Scientist: The target is an actinomycete polyketide cyclase/dehydrase/lipid transport protein: MITVSRTLQVAPSPSVVFAYLEDFTRTQEWDPGTVTTTRSDPPGTALGVGAHFHNVSTYRGRETQLDYVCTVHEQDRHLVFEGRNRTVHAADDLTLAPSATGGTVVTYRARFAFQRWVRYVEPFLRRGFEPIADETVARLTEVLDRLP

The starting nanobody, numbered sequentially: QVQLVESGGGSVQAGGSLRLSCAASGYTSGAFLIGWFRQAPGKEREGVAALFVYDGEPYYADSVKGRFTVSLDNAKNTVYLQMNSLKPEDTALYYCAALTFDDSHGEPGDASIYWGQGTQVTVSA

This is the structural model for those sequences.
């Protein structure tokens, strides 16, 4: 299993940040690899645990598709989205806390579980994910700091 | 069918150099990550050097960094490992490996790893 973790501080309050992040279709705006993220549940389905999304992403020239579900929705504090296809299980874990300056500290943990043969290439994959994580954090910080 | 054929192994004294080659063929979509692994007797197989085919970005094990260079000739589908300043602890069977995604099923492709037969590198003190 590969884990990448970053912490960022942004100006908006936890409620503003949470309202943005709970809508996983917004990954189109802040996740560098995402081509599209769309709702895959019936129209009018509420955001929260059980909300479903379809993600189309690229990484180093390869397109991937994952089906995501929100598995944790703790108002203003914690969101988890779990994505799956035949090859990988991904989890995007977002924890929010108030900052001393009235904004939000966001801890983003991306976890990837691949098939067991990945153990041979895992060190190279982990190193390859670090630059993308840095770019993601930079873009997410920029997007969140622009929220009204 | 994906085939990986290594060459260039042999015996050399410590401080010497060798260049390994791996000719790759049979990809449906090409390799995603390609590189070199090694296994010494009684030890687990370990990664030595690899690169992502899309941008050519290389990664090295700490034990070989600065001494080994991995490179790819896209036109020939051949990956190379230049090994300089060889040490007795570099003695191992060296494997070429490729990580691919097979999208022939109409779904986002299953990831697969393919291995060559290996080429022996022996470094004497």
């Amino acid at each position: 299993m590969i884990t990448v973790s970053r912490t960022l501080q942004v100006a908006p309050s936890p409620s503003v940040v949470f309202a943005y992040l709970e809508d996983f279709t917004r990954t189109q705006e802040w996740d560098p690899g995402t081509v599209t993220t769309t709702r895959s549940d019936p129209p009018g389905t509420a955001l929260g645990v059980g909300a479903h999304f379809h993600n189309v992403s690229t990484y180093r020239g390869r397109e991937t598709q994952l089906d995501y579900v929100c598995t944790v929705h703790e108002q203003d504090r914690h969101l988890v989205f779990e994505g799956r296809n035949r090859t990988v299980h991904a989890a995007d874990d977002l924890t929010l806390a108030p900052s001393a300056t009235g904004g939000t500290v966001v801890t983003y943990r991306a976890r990837f579980a691949f098939q067991r043969w990945v153990r041979y290439v895992e060190p190279f994959l982990r190193r390859g994910f670090e630059p993308i994580a840095d770019e993601t954090v930079a873009r997410l910080t920029e997007v969140l700091d622009r929220l009204p | 069918q994906v085939q990986l054929v290594e060459s260039g192994g042999g015996s050399v004294q410590a401080g010497g150099s060798l260049r390994l080659s791996c000719a790759a063929s049979g990809y449906t979509s090409g390799a995603f990550l390609i590189g070199w692994f090694r296994q010494a007797p009684g030890k687990e197989r370990e990664g030595v050097a690899a690169l992502f085919v899309y941008d050519g970005e290389p990664y090295y094990a700490d034990s070989v960094k600065g001494r080994f260079t991995v490179s790819l000739d896209n036109a020939k589908n051949t990956v190379y490992l230049q090994m300089n300043s060889l040490k007795p602890e570099d003695t191992a069977l060296y494997y070429c490996a490729a990580l691919t995604f097979d999208d022939s099923h109409g779904e986002p492709g299953d990831a697969s790893i393919y291995w060559g037969q290996g080429t022996q590198v022996t470094v004497s003190a």

Colleague: All structures and binding effects here are predictions, not measurements.

Scientist: What's the predicted effect of G30→E, D55→E, Y59→L and A111→H in the nanobody?

Colleague: Strongly negative; the mutant cannot be placed reliably. Originally, G30's backbone hydrogen-bonds to target R62, D55 forms a salt bridge with target R60, and A111 touches target W117. Nanobody Y59 also hydrogen-bonds to R60, which leucine's side chain cannot do, but no single change can be blamed.

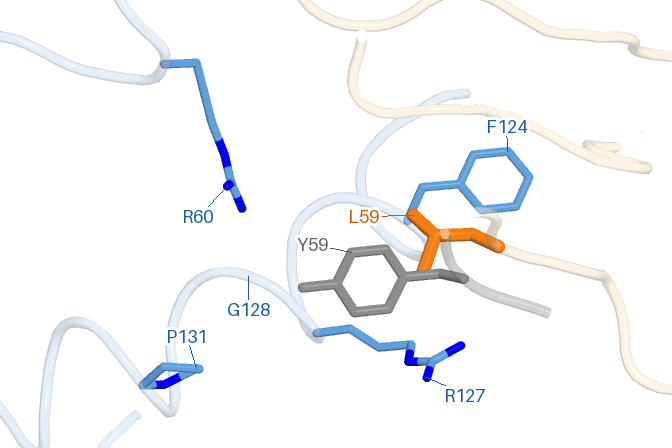
Y59→L near target R60, F124 and R127, with old side chains gray, new ones orange and target residues blue. Here and below, any dashes link polar atoms that lie close in one sampled model; the text goes by what most predictions agree on, which may be fewer bonds.

Scientist: Compare the CDR2 mutant A50→L, F52→H, Y54→F with the reference: which should bind more tightly?

Colleague: The reference, still the starting design, by far. Its A50 meets target F124, F52 meets R60, L125 and G128, and Y54 meets R60 and G61. The mutant has no trustworthy pose; a bulkier residue 50 or more polar 52 might spoil that fit.

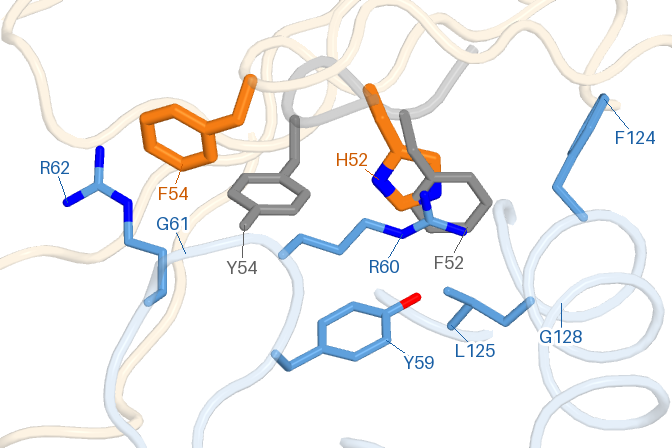
F52→H and Y54→F near target R60, G61 and L125.

Scientist: Does E57→L with Y59→F gain or lose predicted affinity?

Colleague: It loses affinity. E57's salt bridge and Y59's hydrogen bond, both to target R60, disappear. Leucine only grazes R60, while phenylalanine rests against target F124 and R127. That suggests R60 needs polar partners.

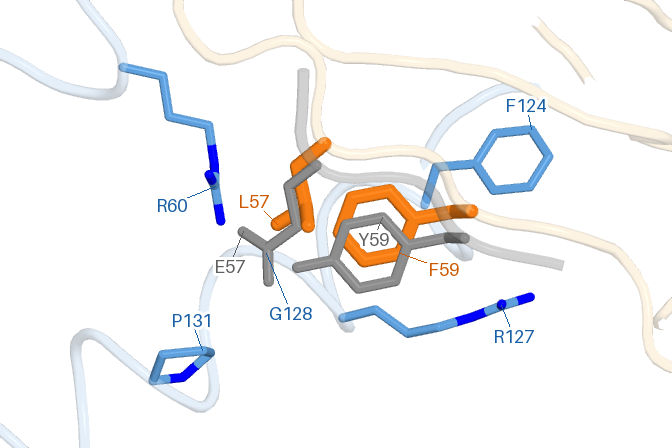
Y59→F and E57→L near target R60, F124 and R127.

Scientist: For L99→F with S112→R in CDR3, which way does predicted binding move?

Colleague: Neither way. L99 touches target W117; phenylalanine also reaches V118, V121 and L125, and nanobody A31 gains a backbone hydrogen bond to target R62. Residue 112 skims W117 either way. The added contacts bring no evident benefit.

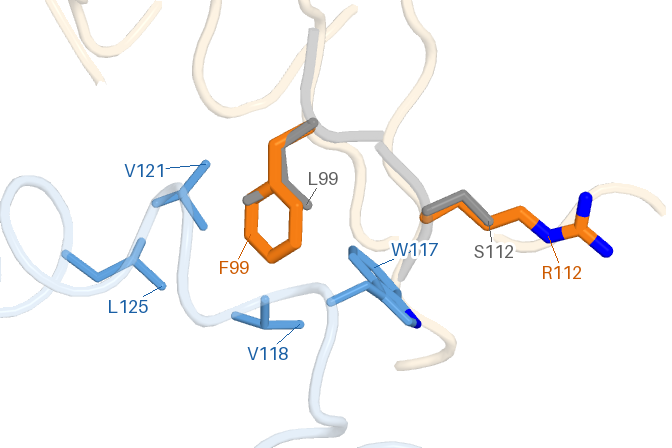
L99→F and S112→R near target W117, V118, V121 and L125.

Scientist: Can I order F32→W, Y54→M, Y59→R and L99→R without worrying about losing binding?

Colleague: No, predicted binding drops sharply, leaving no reliable pose. The reference's aromatics at 32, 54 and 59 all contact target R60. Arginine at 59 might repel it, and arginine at 99 would put charge beside the target's hydrophobic W117.

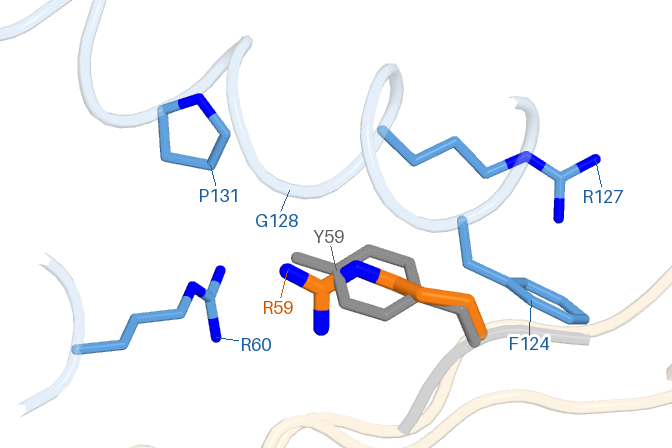
Y59→R laid onto the earlier pose, near target R60 and R127.

Scientist: Would S29→Y with L99→F count as affinity-maturing?

Colleague: No, it erodes predicted affinity. CDR1's S29 brushes target R62, whereas tyrosine finds no stable partner. F99 touches only target W117, as leucine did, and a new salt bridge from nanobody E44 to target R119 doesn't compensate. Since L99→F was tolerated earlier, tyrosine is suspect, though untested alone.

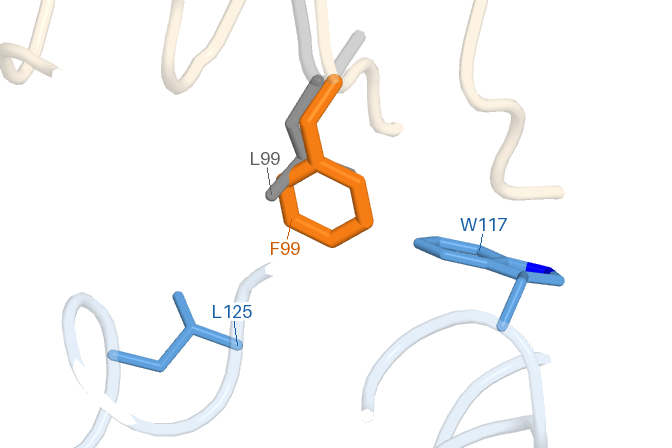
L99→F near target W117 and L125.

Scientist: What's the predicted effect of D110→R and I113→L in CDR3?

Colleague: Positive, and this mutant becomes the reference. I113 touched target W117; leucine also reaches Y120 and V121 on that helix. Residue 110 trades its salt bridge with target R86 for a nearby like charge. Better hydrophobic packing plausibly outweighs that, but neither change is isolated.

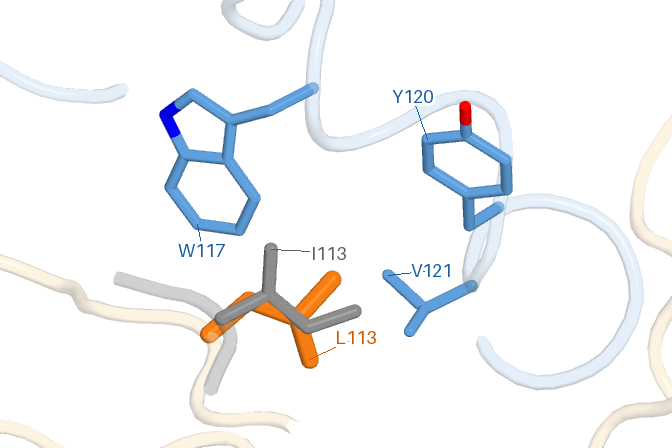
I113→L near target W117, Y120 and V121.

Scientist: Which should bind more tightly, S29→P with E107→Y or the reference?

Colleague: Neither; they look equivalent. The reference's S29 makes a backbone hydrogen bond to target R62, and its E107 a salt bridge with target R86. Both go, as do nanobody L33's contact with target F124 and P108's with Q65. Y107 settles against Q65 instead, perhaps compensating.

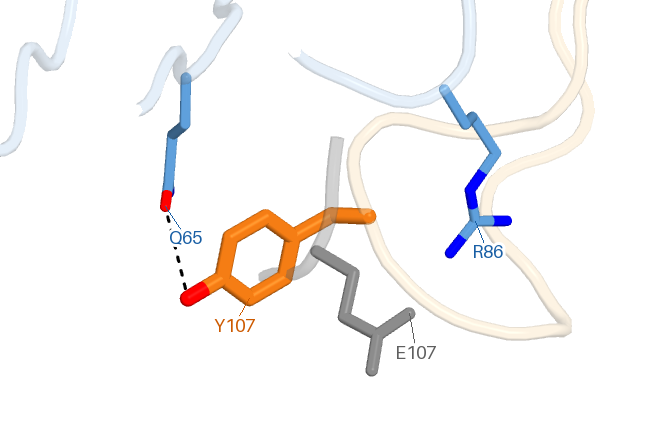
E107→Y near target Q65 and R86.

Scientist: Does S29→P, E107→Y and P108→N gain or lose predicted affinity?

Colleague: Neither. Residues 29 and 107 behave as before, and the salt bridge from nanobody E44 to target R119 reappears. P108 rested on target Q65; asparagine only grazes Q65, N85 and R86, so proline seems dispensable there.

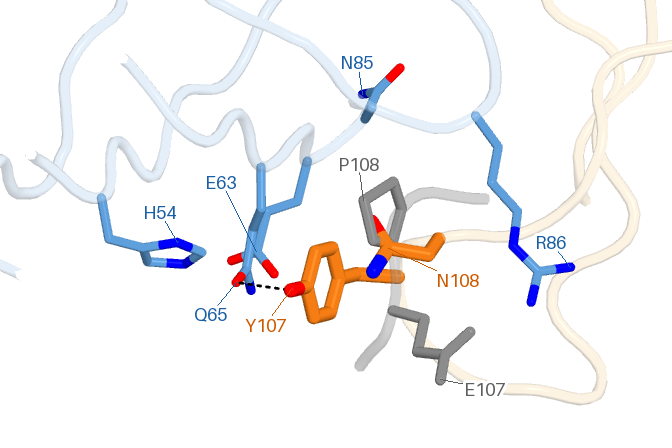
P108→N and E107→Y near target Q65, N85 and R86.

Scientist: For D103→A with L113→Y, which way does predicted binding move?

Colleague: Steeply downward, with no dependable pose. D103 has no lasting target contact, while L113 fits against target W117, Y120 and V121. Tyrosine may be too large there, though losing D103 could also disturb CDR3.

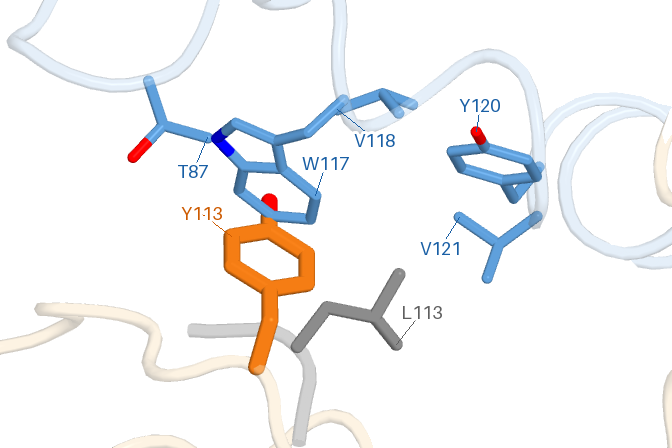
L113→Y laid onto the earlier pose, near target W117, Y120 and V121.

Scientist: Can I order S29→R, P108→N and S112→K without losing binding?

Colleague: Yes, predicted binding holds steady. Residue 29 exchanges its hydrogen bond to target R62 for a like-charge approach, 108 shifts from target Q65 to T64, and 112 still skims W117. These positions seem tolerant.

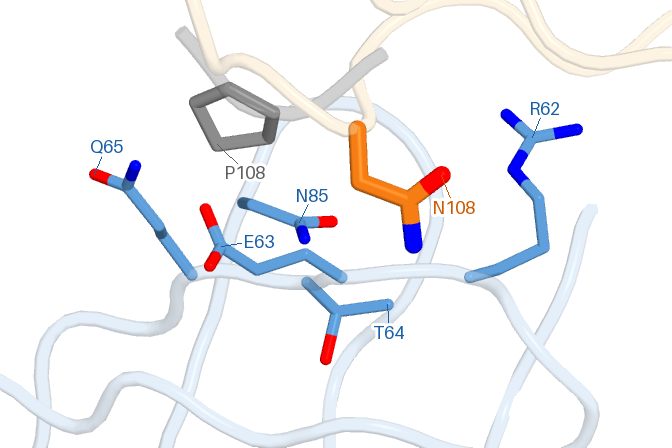
P108→N near target T64 and Q65.

Scientist: Would A31→I, P108→N, G109→S and S112→P be affinity-maturing?

Colleague: Yes, predicted affinity improves, making this the reference. New backbone hydrogen bonds join previously unengaged residue 31 to target R62, nanobody E107 to target R86, and A111 to target W117. Residues 108, 109 and 112 touch the target only lightly. The nanobody loses E107's salt bridge and its contacts from L33 to F124, L99 to W117 and 108 to Q65. Better loop geometry may explain the net gain.

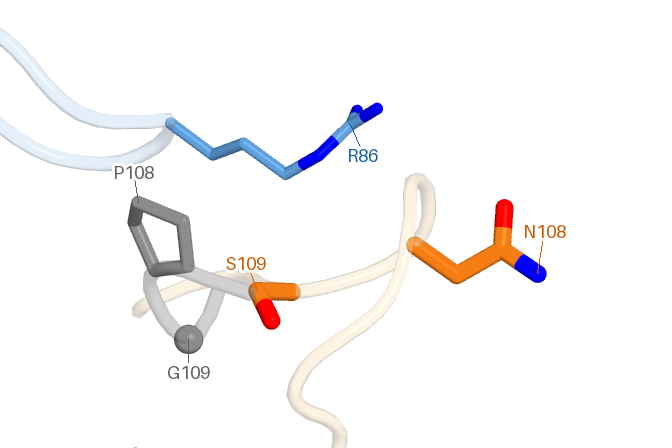
P108→N and G109→S near target R86, with the old binder laid onto the new pose.

Scientist: What's the predicted effect of Y54→S, D55→F and E107→Q?

Colleague: Strongly negative, without a credible pose. The changes remove Y54's ring from target R60 and G61, and D55's charge from R60. Glutamine could keep E107's backbone bond to target R86, so I suspect the CDR2 pair.

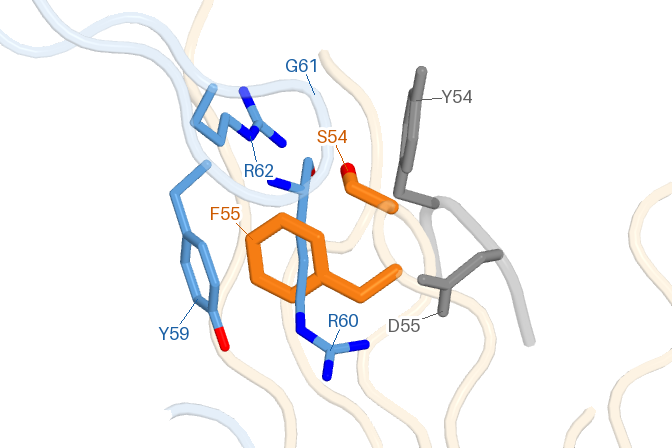
D55→F and Y54→S laid onto the earlier pose, near target R60 and G61.

Scientist: Against this reference, which should bind more tightly, the S29→P, E107→Y mutant or the reference itself?

Colleague: Again they look equivalent. Backbone bonds from 29 to target R62 and 107 to target R86 persist. Tyrosine leaves glutamate's packing against R86 to contact and hydrogen-bond with target H54 and D67, and nanobody F101 reaches target T64, without a net gain.

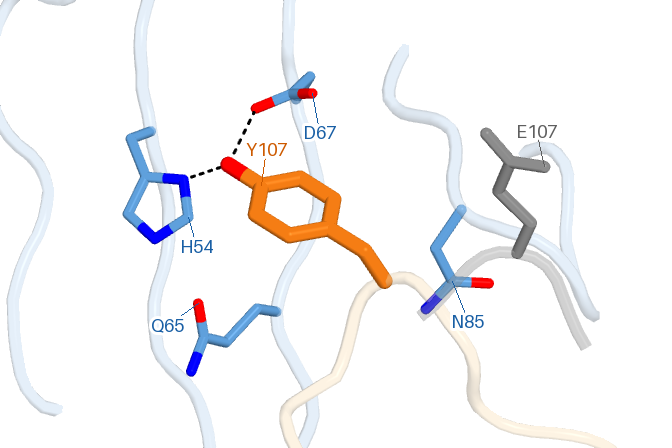
E107→Y near target H54 and D67, with the old binder laid onto the new pose.

Scientist: Does S29→P, H105→D and E107→Y gain or lose predicted affinity?

Colleague: It gains, and becomes the reference. The backbone bonds at 29 and 107 remain, and Y107 lies against target Q65, D67 and N85. Nanobody G106 pairs its backbone with Q65's, and R110 leans on target R86. Only H105→D distinguishes this from the previous mutant, yet neither histidine nor aspartate holds a target contact, so it probably acts through CDR3's shape.

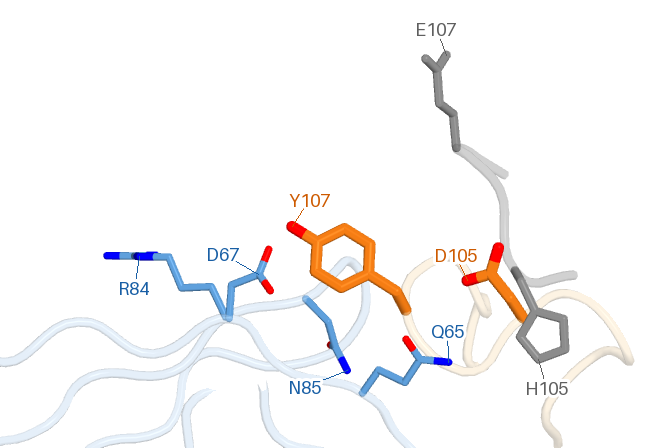
E107→Y and H105→D with target Q65, D67 and N85, the old binder laid onto the new pose.

Scientist: For T28→I, E57→V and T100→V, which way does predicted binding move?

Colleague: Far downward. Residues 28 and 100 stay unengaged, and 57 only brushes target R60 before and after, so local contacts don't explain it. Nanobody Y107 loses target D67 and its backbone bond to R86, and R110 stops resting on R86, suggesting an indirect disturbance of CDR3.

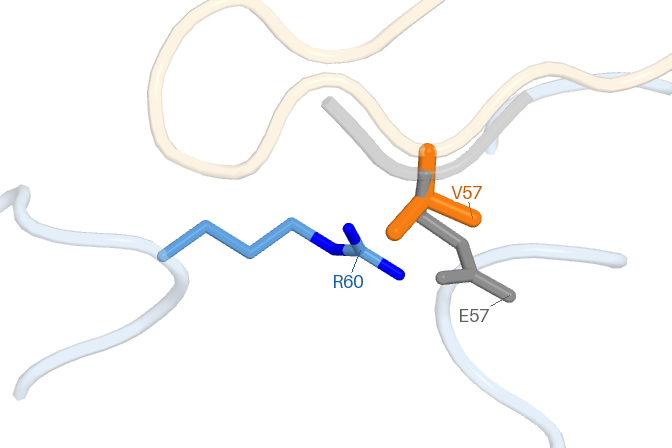
E57→V near target R60.

Scientist: Can I order G30→W, F52→E, Y59→S and L99→A without losing binding?

Colleague: No, predicted binding falls heavily and the pose becomes uncertain. The changes strip hydrophobic side chains that meet target F124, L125 and G128, remove nanobody Y59's hydroxyl from beside target R60, and add bulk where G30 bonds to target R62. Any could contribute.

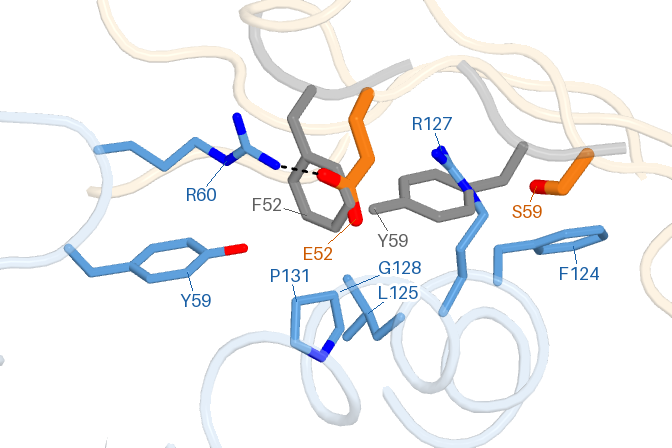
Y59→S and F52→E near target R60, F124, L125 and G128.

Scientist: Which design is best overall?

Colleague: The one carrying S29→P, A31→I, H105→D, E107→Y, P108→N, G109→S, D110→R, S112→P and I113→L, predicted to bind far better than the start, with a confidently modelled interface: QVQLVESGGGSVQAGGSLRLSCAASGYTPGIFLIGWFRQAPGKEREGVAALFVYDGEPYYADSVKGRFTVSLDNAKNTVYLQMNSLKPEDTALYYCAALTFDDSDGYNSRAPLYWGQGTQVTVSA

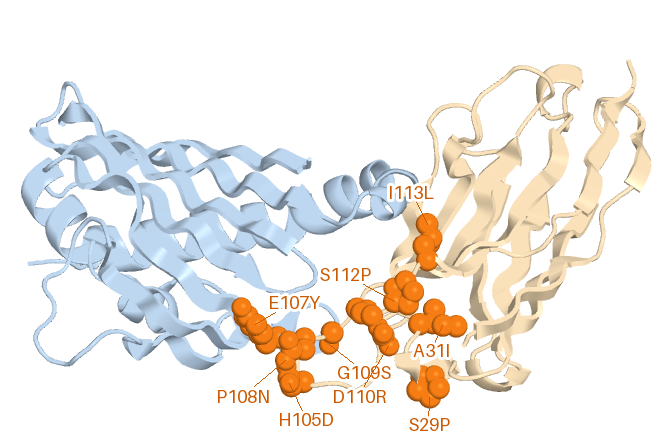
The final complex, target pale blue and nanobody pale orange, with changed side chains as orange spheres.

Scientist: What does this target want from a binder?

Colleague: The predictions favor surrounding target R60 with the nanobody's aromatic F32, F52 and Y54, acidic D55 and hydrogen-bonding Y59. The target's helical surface from W117 to L125 suits hydrophobic partners: framework F37 and W115, small A50, and leucines at 33, 99 and 113.

They also favor backbone hydrogen bonds from CDR1 to target R62 and from CDR3 to target Q65, R86, T87 and W117, with nanobody Y107 accompanied by D105. Nanobody positions 108 and 112 look permissive, and a salt bridge to R86 seems optional. Avoid stripping R60's polar or aromatic partners, enlarging G30 or L113, or making contact-free threonines hydrophobic, bearing in mind that these warnings come from combined changes.